The target is an L-arabinokinase-like protein from Mesangiospermae, possibly a single domain of it.

Target sequence: MVGIEQKGDGVRKHRPLVFAYYVTGHGFGHATRVVEVVRHLINAGHIVHAVTGAPDFVFTSEIQSPRLFIRKYSETAVVPRDSILTTEVEWLKSIKADLVVSDVVPVACRAAADAGIRSVCVTNFR

Starting nanobody, numbered sequentially along the chain: QVQLQESGGGLVQAGGSLRLSCAASGSSLSDYIVGWYRQAPGKEREFVAGITLNDYTLYADSVKGRFTISRDNAKNTVYLQMNSLKPEDTAVYYCAVITRALSLESIRKASSYNYWGQGTQVTVSS

Predicted structure:
Amino acid sequence: MVGIEQKGDGVRKHRPLVFAYYVTGHGFGHATRVVEVVRHLINAGHIVHAVTGAPDFVFTSEIQSPRLFIRKYSETAVVPRDSILTTEVEWLKSIKADLVVSDVVPVACRAAADAGIRSVCVTNFR
Amino acid sequence: QVQLQESGGGLVQAGGSLRLSCAASGSSLSDYIVGWYRQAPGKEREFVAGITLNDYTLYADSVKGRFTISRDNAKNTVYLQMNSLKPEDTAVYYCAVITRALSLESIRKASSYNYWGQGTQVTVSS
């Protein structure tokens, strides 16, 4: 008996890819555009850690999947900048991230480089 | 709806080992985050171990180095290997799953879990 649940054509692909998707916390409209991209990644079978200052409900009201994780990101004056970078590098390694996506979050690309992980900068070209 | 059945509990001498199994029916465990919890008489249910879809694992401090959580997707089963058992490990052990988006830290919270098994008794004699 063969399960047809989420295996596609009966040949199971390798493990899902793990994305760390960094999103600025400024303005809910920007975050909601990111939600559409994240939904697509989740539907393709990937795991996404959305790293954001936006409220959790921006994502959790739209996506009901155990493949989505929300991580709060805060850049504050009480935490040294190098400490923030070190924290993000260690975290990226701990989740075994395959790709870092930076939606206008500068520390994300630097942390990806330091962790040896590929990154993509999503910019506004409109 | 997923249904969960724990097995493998029993009576064991201190220093001994047991392997608990959490078998699922009605859905594939490969699509869920799975956690083990335990409850001793008169105490609150406490987190023991968790495993994500990409095999990221978490442990309670009290069991680190002694317990190992693992997944066998072909058998639709999650295991908890318990070594170096102590009388303090005596409890009913439950497996449970998360079906929705959350933070990694929420894996340690019982309120995050959607479906629970019936439990299996582990008794460690001195």
């Amino acid at each position: 008996m063969v399960g047809i649940e989420q295996k596609g054509d009966g040949v199971r692909k390798h493990r899902p890819l793990v994305f760390a998707y960094y999103v600025t916390g400024h303005g809910f409209g920007h975050a909601t555009r990111v939600v559409e991209v994240v939904r697509h990644l989740i539907n393709a079978g990937h795991i996404v850690h959305a790293v954001t200052g936006a409220p959790d409900f921006v994502f959790t009201s739209e996506i009901q999947s155990p493949r989505l994780f929300i991580r709060k990101y805060s850049e504050t004056a009480v935490v040294p900048r190098d400490s923030i970078l070190t924290t993000e590098v260690e975290w990226l390694k701990s989740i075994k991230a395959d790709l870092v996506v930076s939606d206008v979050v500068p520390v994300a690309c630097r942390a990806a480089a330091d962790a040896g992980i590929r990154s993509v900068c999503v910019t506004n070209f409109r | 709806q997923v249904q969960l059945q724990e097995s493998g509990g029993g009576l064991v001498q201190a220093g001994g080992s047991l392997r608990l199994s959490c078998a699922a029916s009605g859905s594939s465990l490969s699509d869920y985050i799975v956690g083990w919890y335990r409850q001793a008489p008169g105490k609150e249910r406490e987190f023991v171990a968790g495993i994500t879809l990409n095999d990221y694992t978490l442990y309670a401090d009290s069991v680190k180095g002694r317990f190992t959580i693992s997944r066998d997707n072909a058998k639709n089963t999650v295991y908890l290997q318990m070594n170096s058992l102590k009388p303090e490990d005596t409890a009913v052990y439950y497996c449970a799953v998360i079906t929705r988006a959350l933070s990694l830290e929420s894996i340690r919270k019982a309120s995050s879990y959607n479906y629970w098994g019936q439990g299996t008794q582990v008794t460690v004699s001195s």

All structures and binding effects here, however plausible, are computed predictions rather than measurements.

## Variant 1: L104→V

Should L104→V, in the binder's CDR3, be expected to bind worse than the starting design? Yes, it is predicted to bind worse. Valine shortens the hydrophobic side chain, but neither design is reliably placed on the target, so contacts cannot explain the drop.

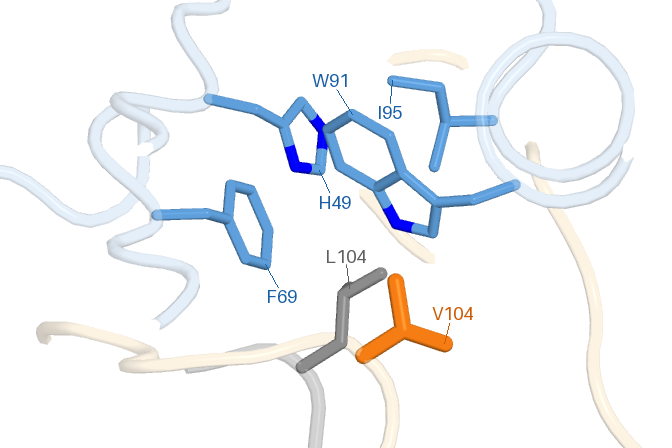
L104→V beside target H49, F69, W91 and I95, with the old side chain gray, the new orange and target residues blue. Only one of the repeated predictions is pictured each time, with dashes for its possible hydrogen bonds; the text counts only contacts that most of the models share.

## Variant 2: L102→P

Does L102→P in CDR3 weaken or strengthen the predicted association? It weakens it. Proline stiffens the loop and removes a backbone NH, either of which might matter, though the binding mode is uncertain before and after.

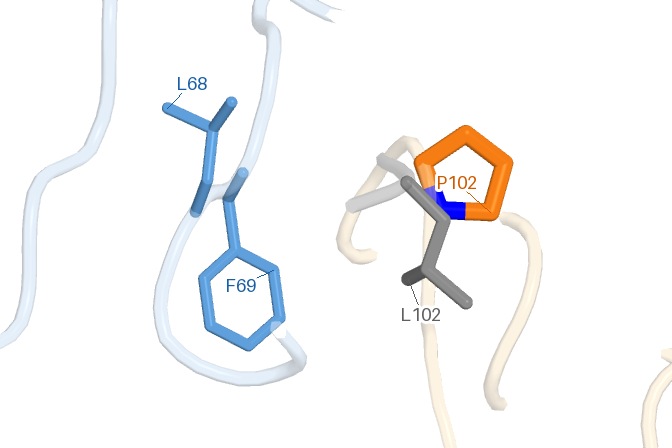
L102→P with target L68 and F69.

## Variant 3: A101→P

Does the CDR3 variant A101→P lose predicted affinity? No, it stays about the same. Neither residue gives a dependable docked structure, so this tie says little about proline in a formed interface.

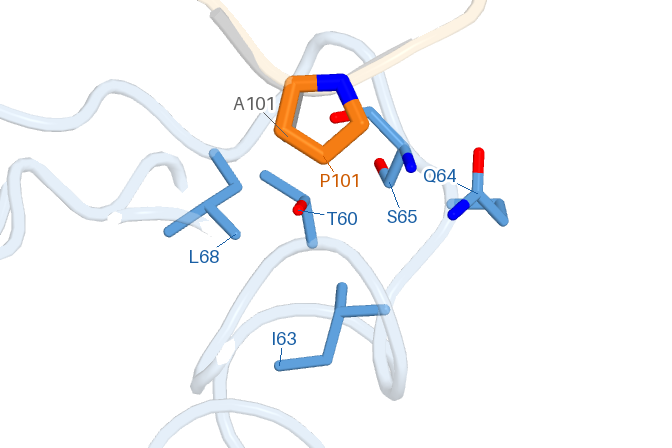
A101→P with target T60, I63, Q64, S65 and L68.

## Variant 4: A101→Y

Would A101→Y disrupt modelled binding? Yes, it fares worse. The ring may be too bulky, but there is still no settled interface to check. The starting design remains the running best.

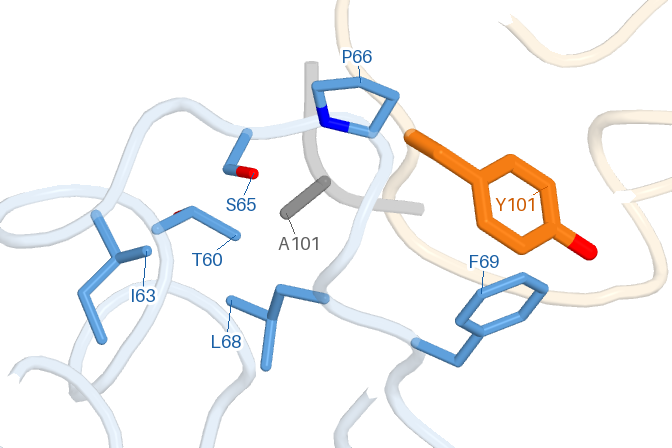
A101→Y with target T60, I63, S65, P66, L68 and F69.

## Variant 5: T99→D

Should T99→D in CDR3 be expected to bind worse than the running best? No, it is predicted to bind far better and is carried forward. A well-defined complex now appears, yet D99 only grazes target Q64 and P66. Such slight contact does not explain the gain; aspartate may instead favor a loop shape that presents its neighbors to the target.

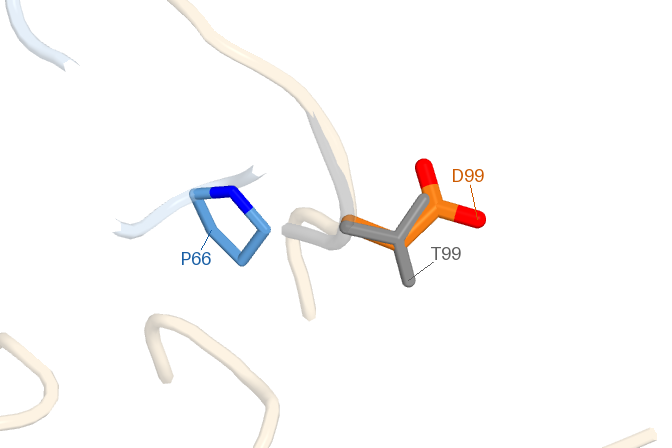
T99→D with target P66.

## Variant 6: D99→L

Does D99→L weaken or strengthen the computed association? It weakens it greatly. The light contact with target Q64 and P66 gives way to an uncertain placement. Since neither threonine nor leucine substitutes for aspartate, its short, charged side chain seems important.

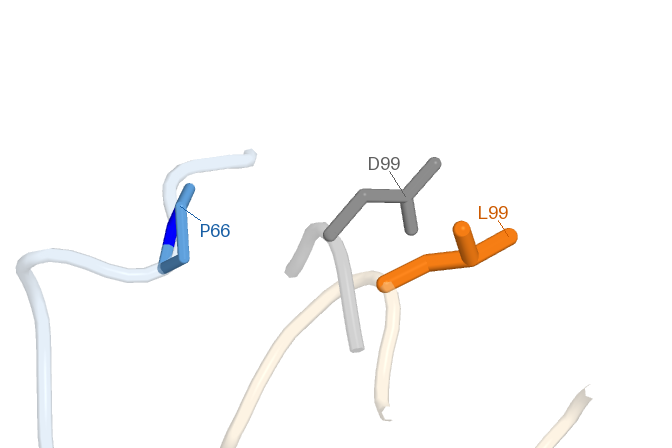
D99→L with target P66.

## Variant 7: T52→L

Does the CDR2 variant T52→L lose predicted affinity? Yes, a great deal. Binder T52 rests against F69 on a target strand, whereas the leucine variant has no reliable docking. Leucine could suit an aromatic neighbor, but may be too long for this space.

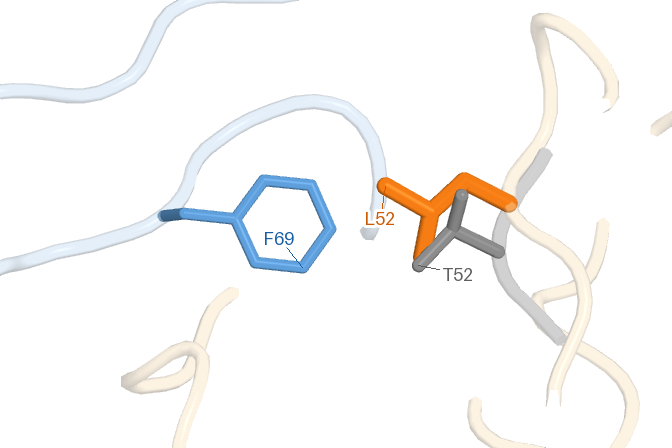
T52→L with target F69.

## Variant 8: R100→G

Would R100→G in CDR3 disrupt modelled binding? Yes, severely. Arginine only brushes the target loop at Q64, S65 and P66, yet with glycine the defined complex disappears. Glycine's flexibility may unsettle CDR3, costing more than those contacts alone.

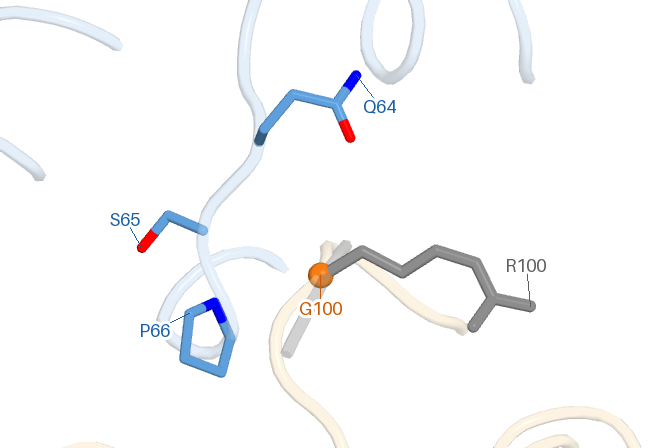
R100→G with target Q64, S65 and P66.

## Variant 9: L104→Y

Should L104→Y be expected to bind worse than the running best? Yes, far worse. Binder L104 lies against the rings of target H49 and F69, and tyrosine leaves the placement unresolved. Valine also did worse, on the starting design, so leucine's intermediate size and shape probably suit this patch.

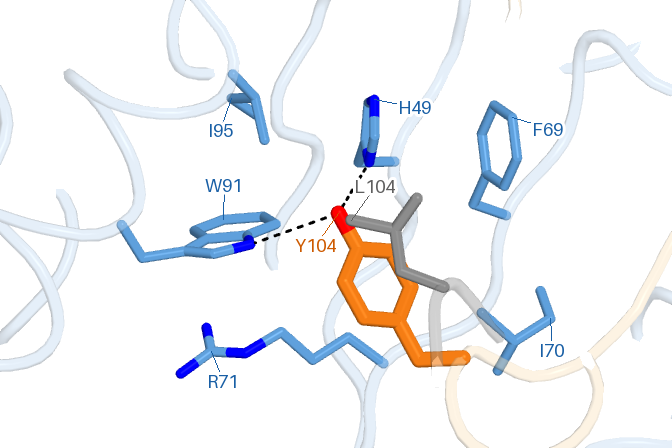
L104→Y with target H49, F69, I70, R71, W91 and I95.

## Variant 10: L53→F

Does L53→F in CDR2 weaken or strengthen the predicted association? It weakens it sharply. Leucine nestles against target P66 and R67, while phenylalanine yields no trustworthy complex. Both are hydrophobic, which suggests the larger, rigid ring fits this loop poorly.

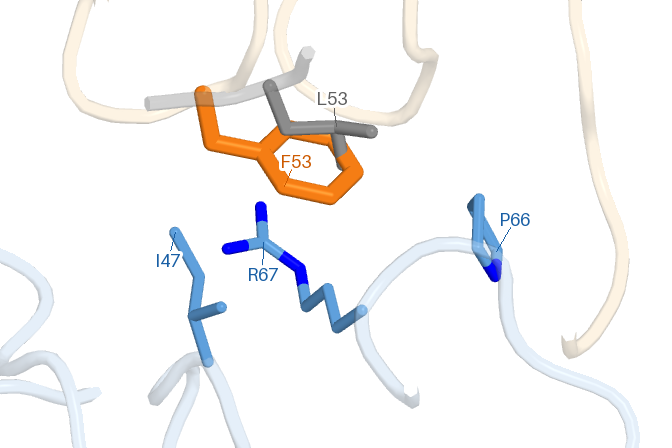
L53→F with target I47, P66 and R67.

## Variant 11: A101→V

Does A101→V lose computed affinity? Yes, by a wide margin. Binder A101 touches target L68 and forms a main-chain hydrogen bond with target S65; with valine, the model no longer settles on an arrangement. Added nonpolar bulk may sit badly beside the target's polar backbone.

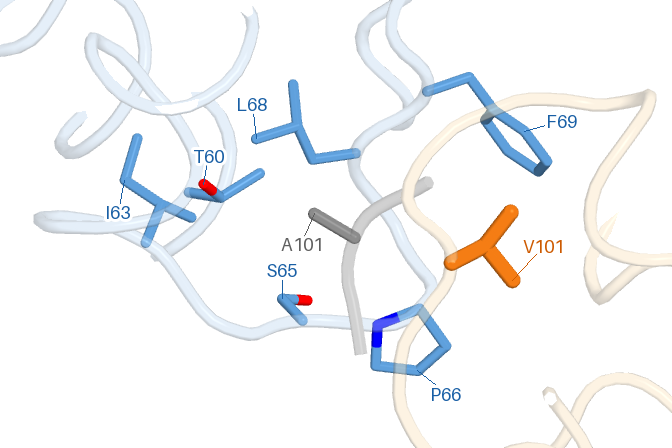
A101→V with target T60, I63, S65, P66, L68 and F69.

## Variant 12: R100→W

Would R100→W disrupt modelled binding? Yes, it is weakened. Tryptophan presses against target T60, Q64 and S65, where arginine only skimmed the loop. However, binder A101 loses its backbone bond to target S65 and its contact with L68, and binder L102 loses its backbone bond to target L68. The ring apparently gains local contact at the expense of its neighbors' alignment.

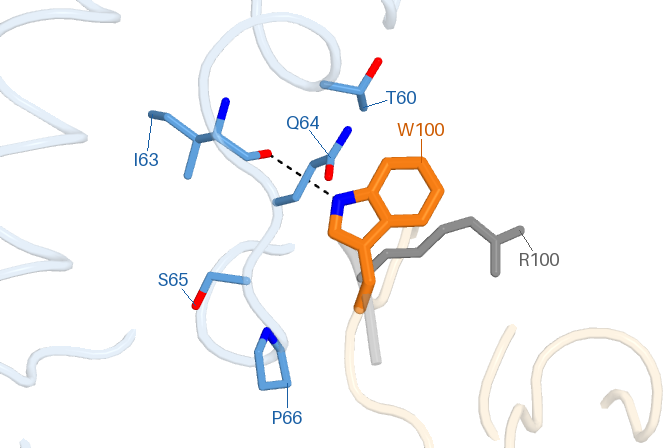
R100→W with target T60, I63, Q64, S65 and P66.

## Variant 13: R100→V

Should R100→V be expected to bind worse than the running best? Yes, it is predicted to bind worse. Valine grazes target Q64, S65 and P66 just as arginine does, so contacts do not account for the loss. With glycine and tryptophan also behind, arginine's length and charge may be what helps.

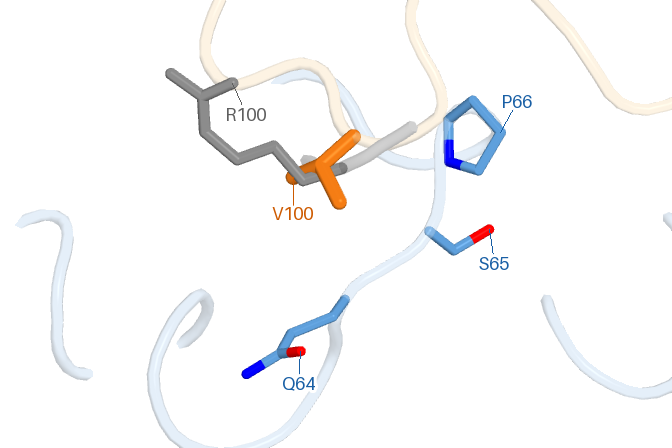
R100→V with target Q64, S65 and P66.

## Variant 14: L102→T

Does L102→T weaken or strengthen the predicted association? It strengthens it, and joins T99→D in the running best. Both residues lie against target F69 and form main-chain hydrogen bonds with target L68 and I70, so the contacts reveal no cause. Threonine's preference for extended backbone may steady this strand-like pairing, which proline, lacking an NH, could not fully make.

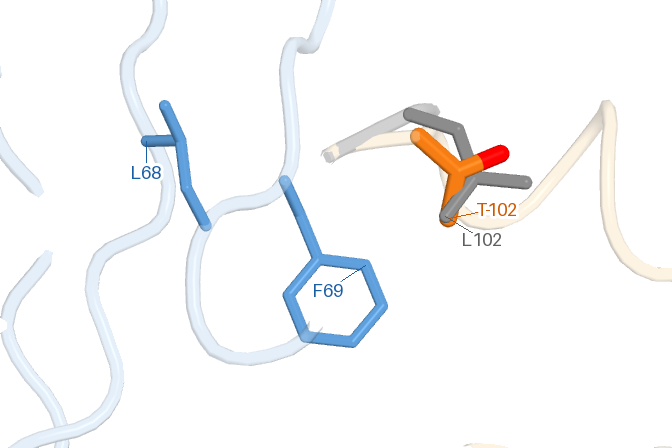
L102→T with target L68 and F69.

## Variant 15: A101→T

Does A101→T lose predicted affinity? No, it gains affinity and is kept. Threonine retains alanine's main-chain bond with target S65 and contact with L68, and adds contact with target T60, Q64 and I70. Its side chain hydrogen-bonds to the backbone of target I63 and S65, while its own backbone bonds to Q64. Valine is nearly the same shape but fared far worse, so the hydroxyl probably makes the difference.

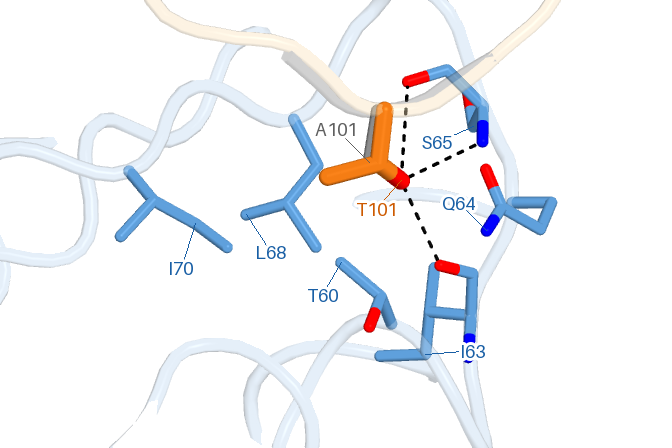
A101→T with target T60, I63, Q64, S65, L68 and I70.

## What the target wants

The best design overall carries T99→D/A101→T/L102→T. It is predicted to bind far better than the start, through a confidently modelled interface.

Final sequence: QVQLQESGGGLVQAGGSLRLSCAASGSSLSDYIVGWYRQAPGKEREFVAGITLNDYTLYADSVKGRFTISRDNAKNTVYLQMNSLKPEDTAVYYCAVIDRTTSLESIRKASSYNYWGQGTQVTVSS

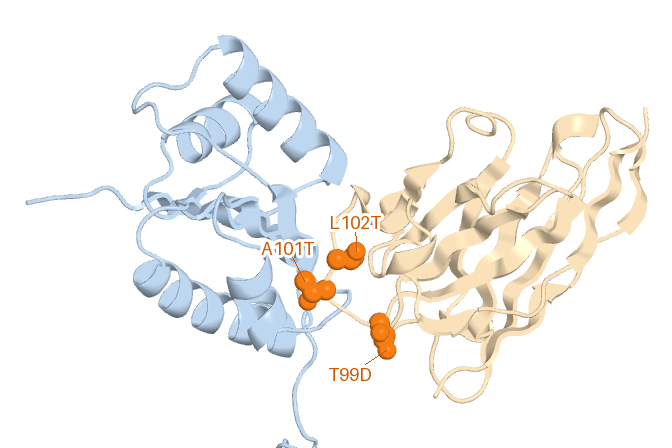
The final complex, with the target pale blue, the binder pale orange and the mutated side chains as orange spheres.

The predictions favor a CDR3 that hydrogen-bonds along the target's I63–I70 loop and strand. Binder position 101 does best with a small hydroxyl-bearing side chain that can reach the loop's backbone, and position 102 with a strand-friendly residue that keeps its NH; threonine serves at both. Aspartate at 99 brings a large gain despite little direct contact, and arginine leads the residues tried at 100, resting on target Q64.

Around this core, the models favor modestly sized side chains: binder L104 on target H49 and F69, T52 on F69, and L53 on P66 and R67. Binder I33 also meets target P66 and F69, N54 meets I47, and Y56 meets helical S94 and I95, though these three binder positions are untested.

The predictions argue against new aromatic rings at binder positions 53, 100, 101 and 104, leucine at 52 or 99, valine at 100, 101 or 104, glycine at 100 and proline at 102. Above all, they favor preserving the backbone pairing over adding hydrophobic bulk.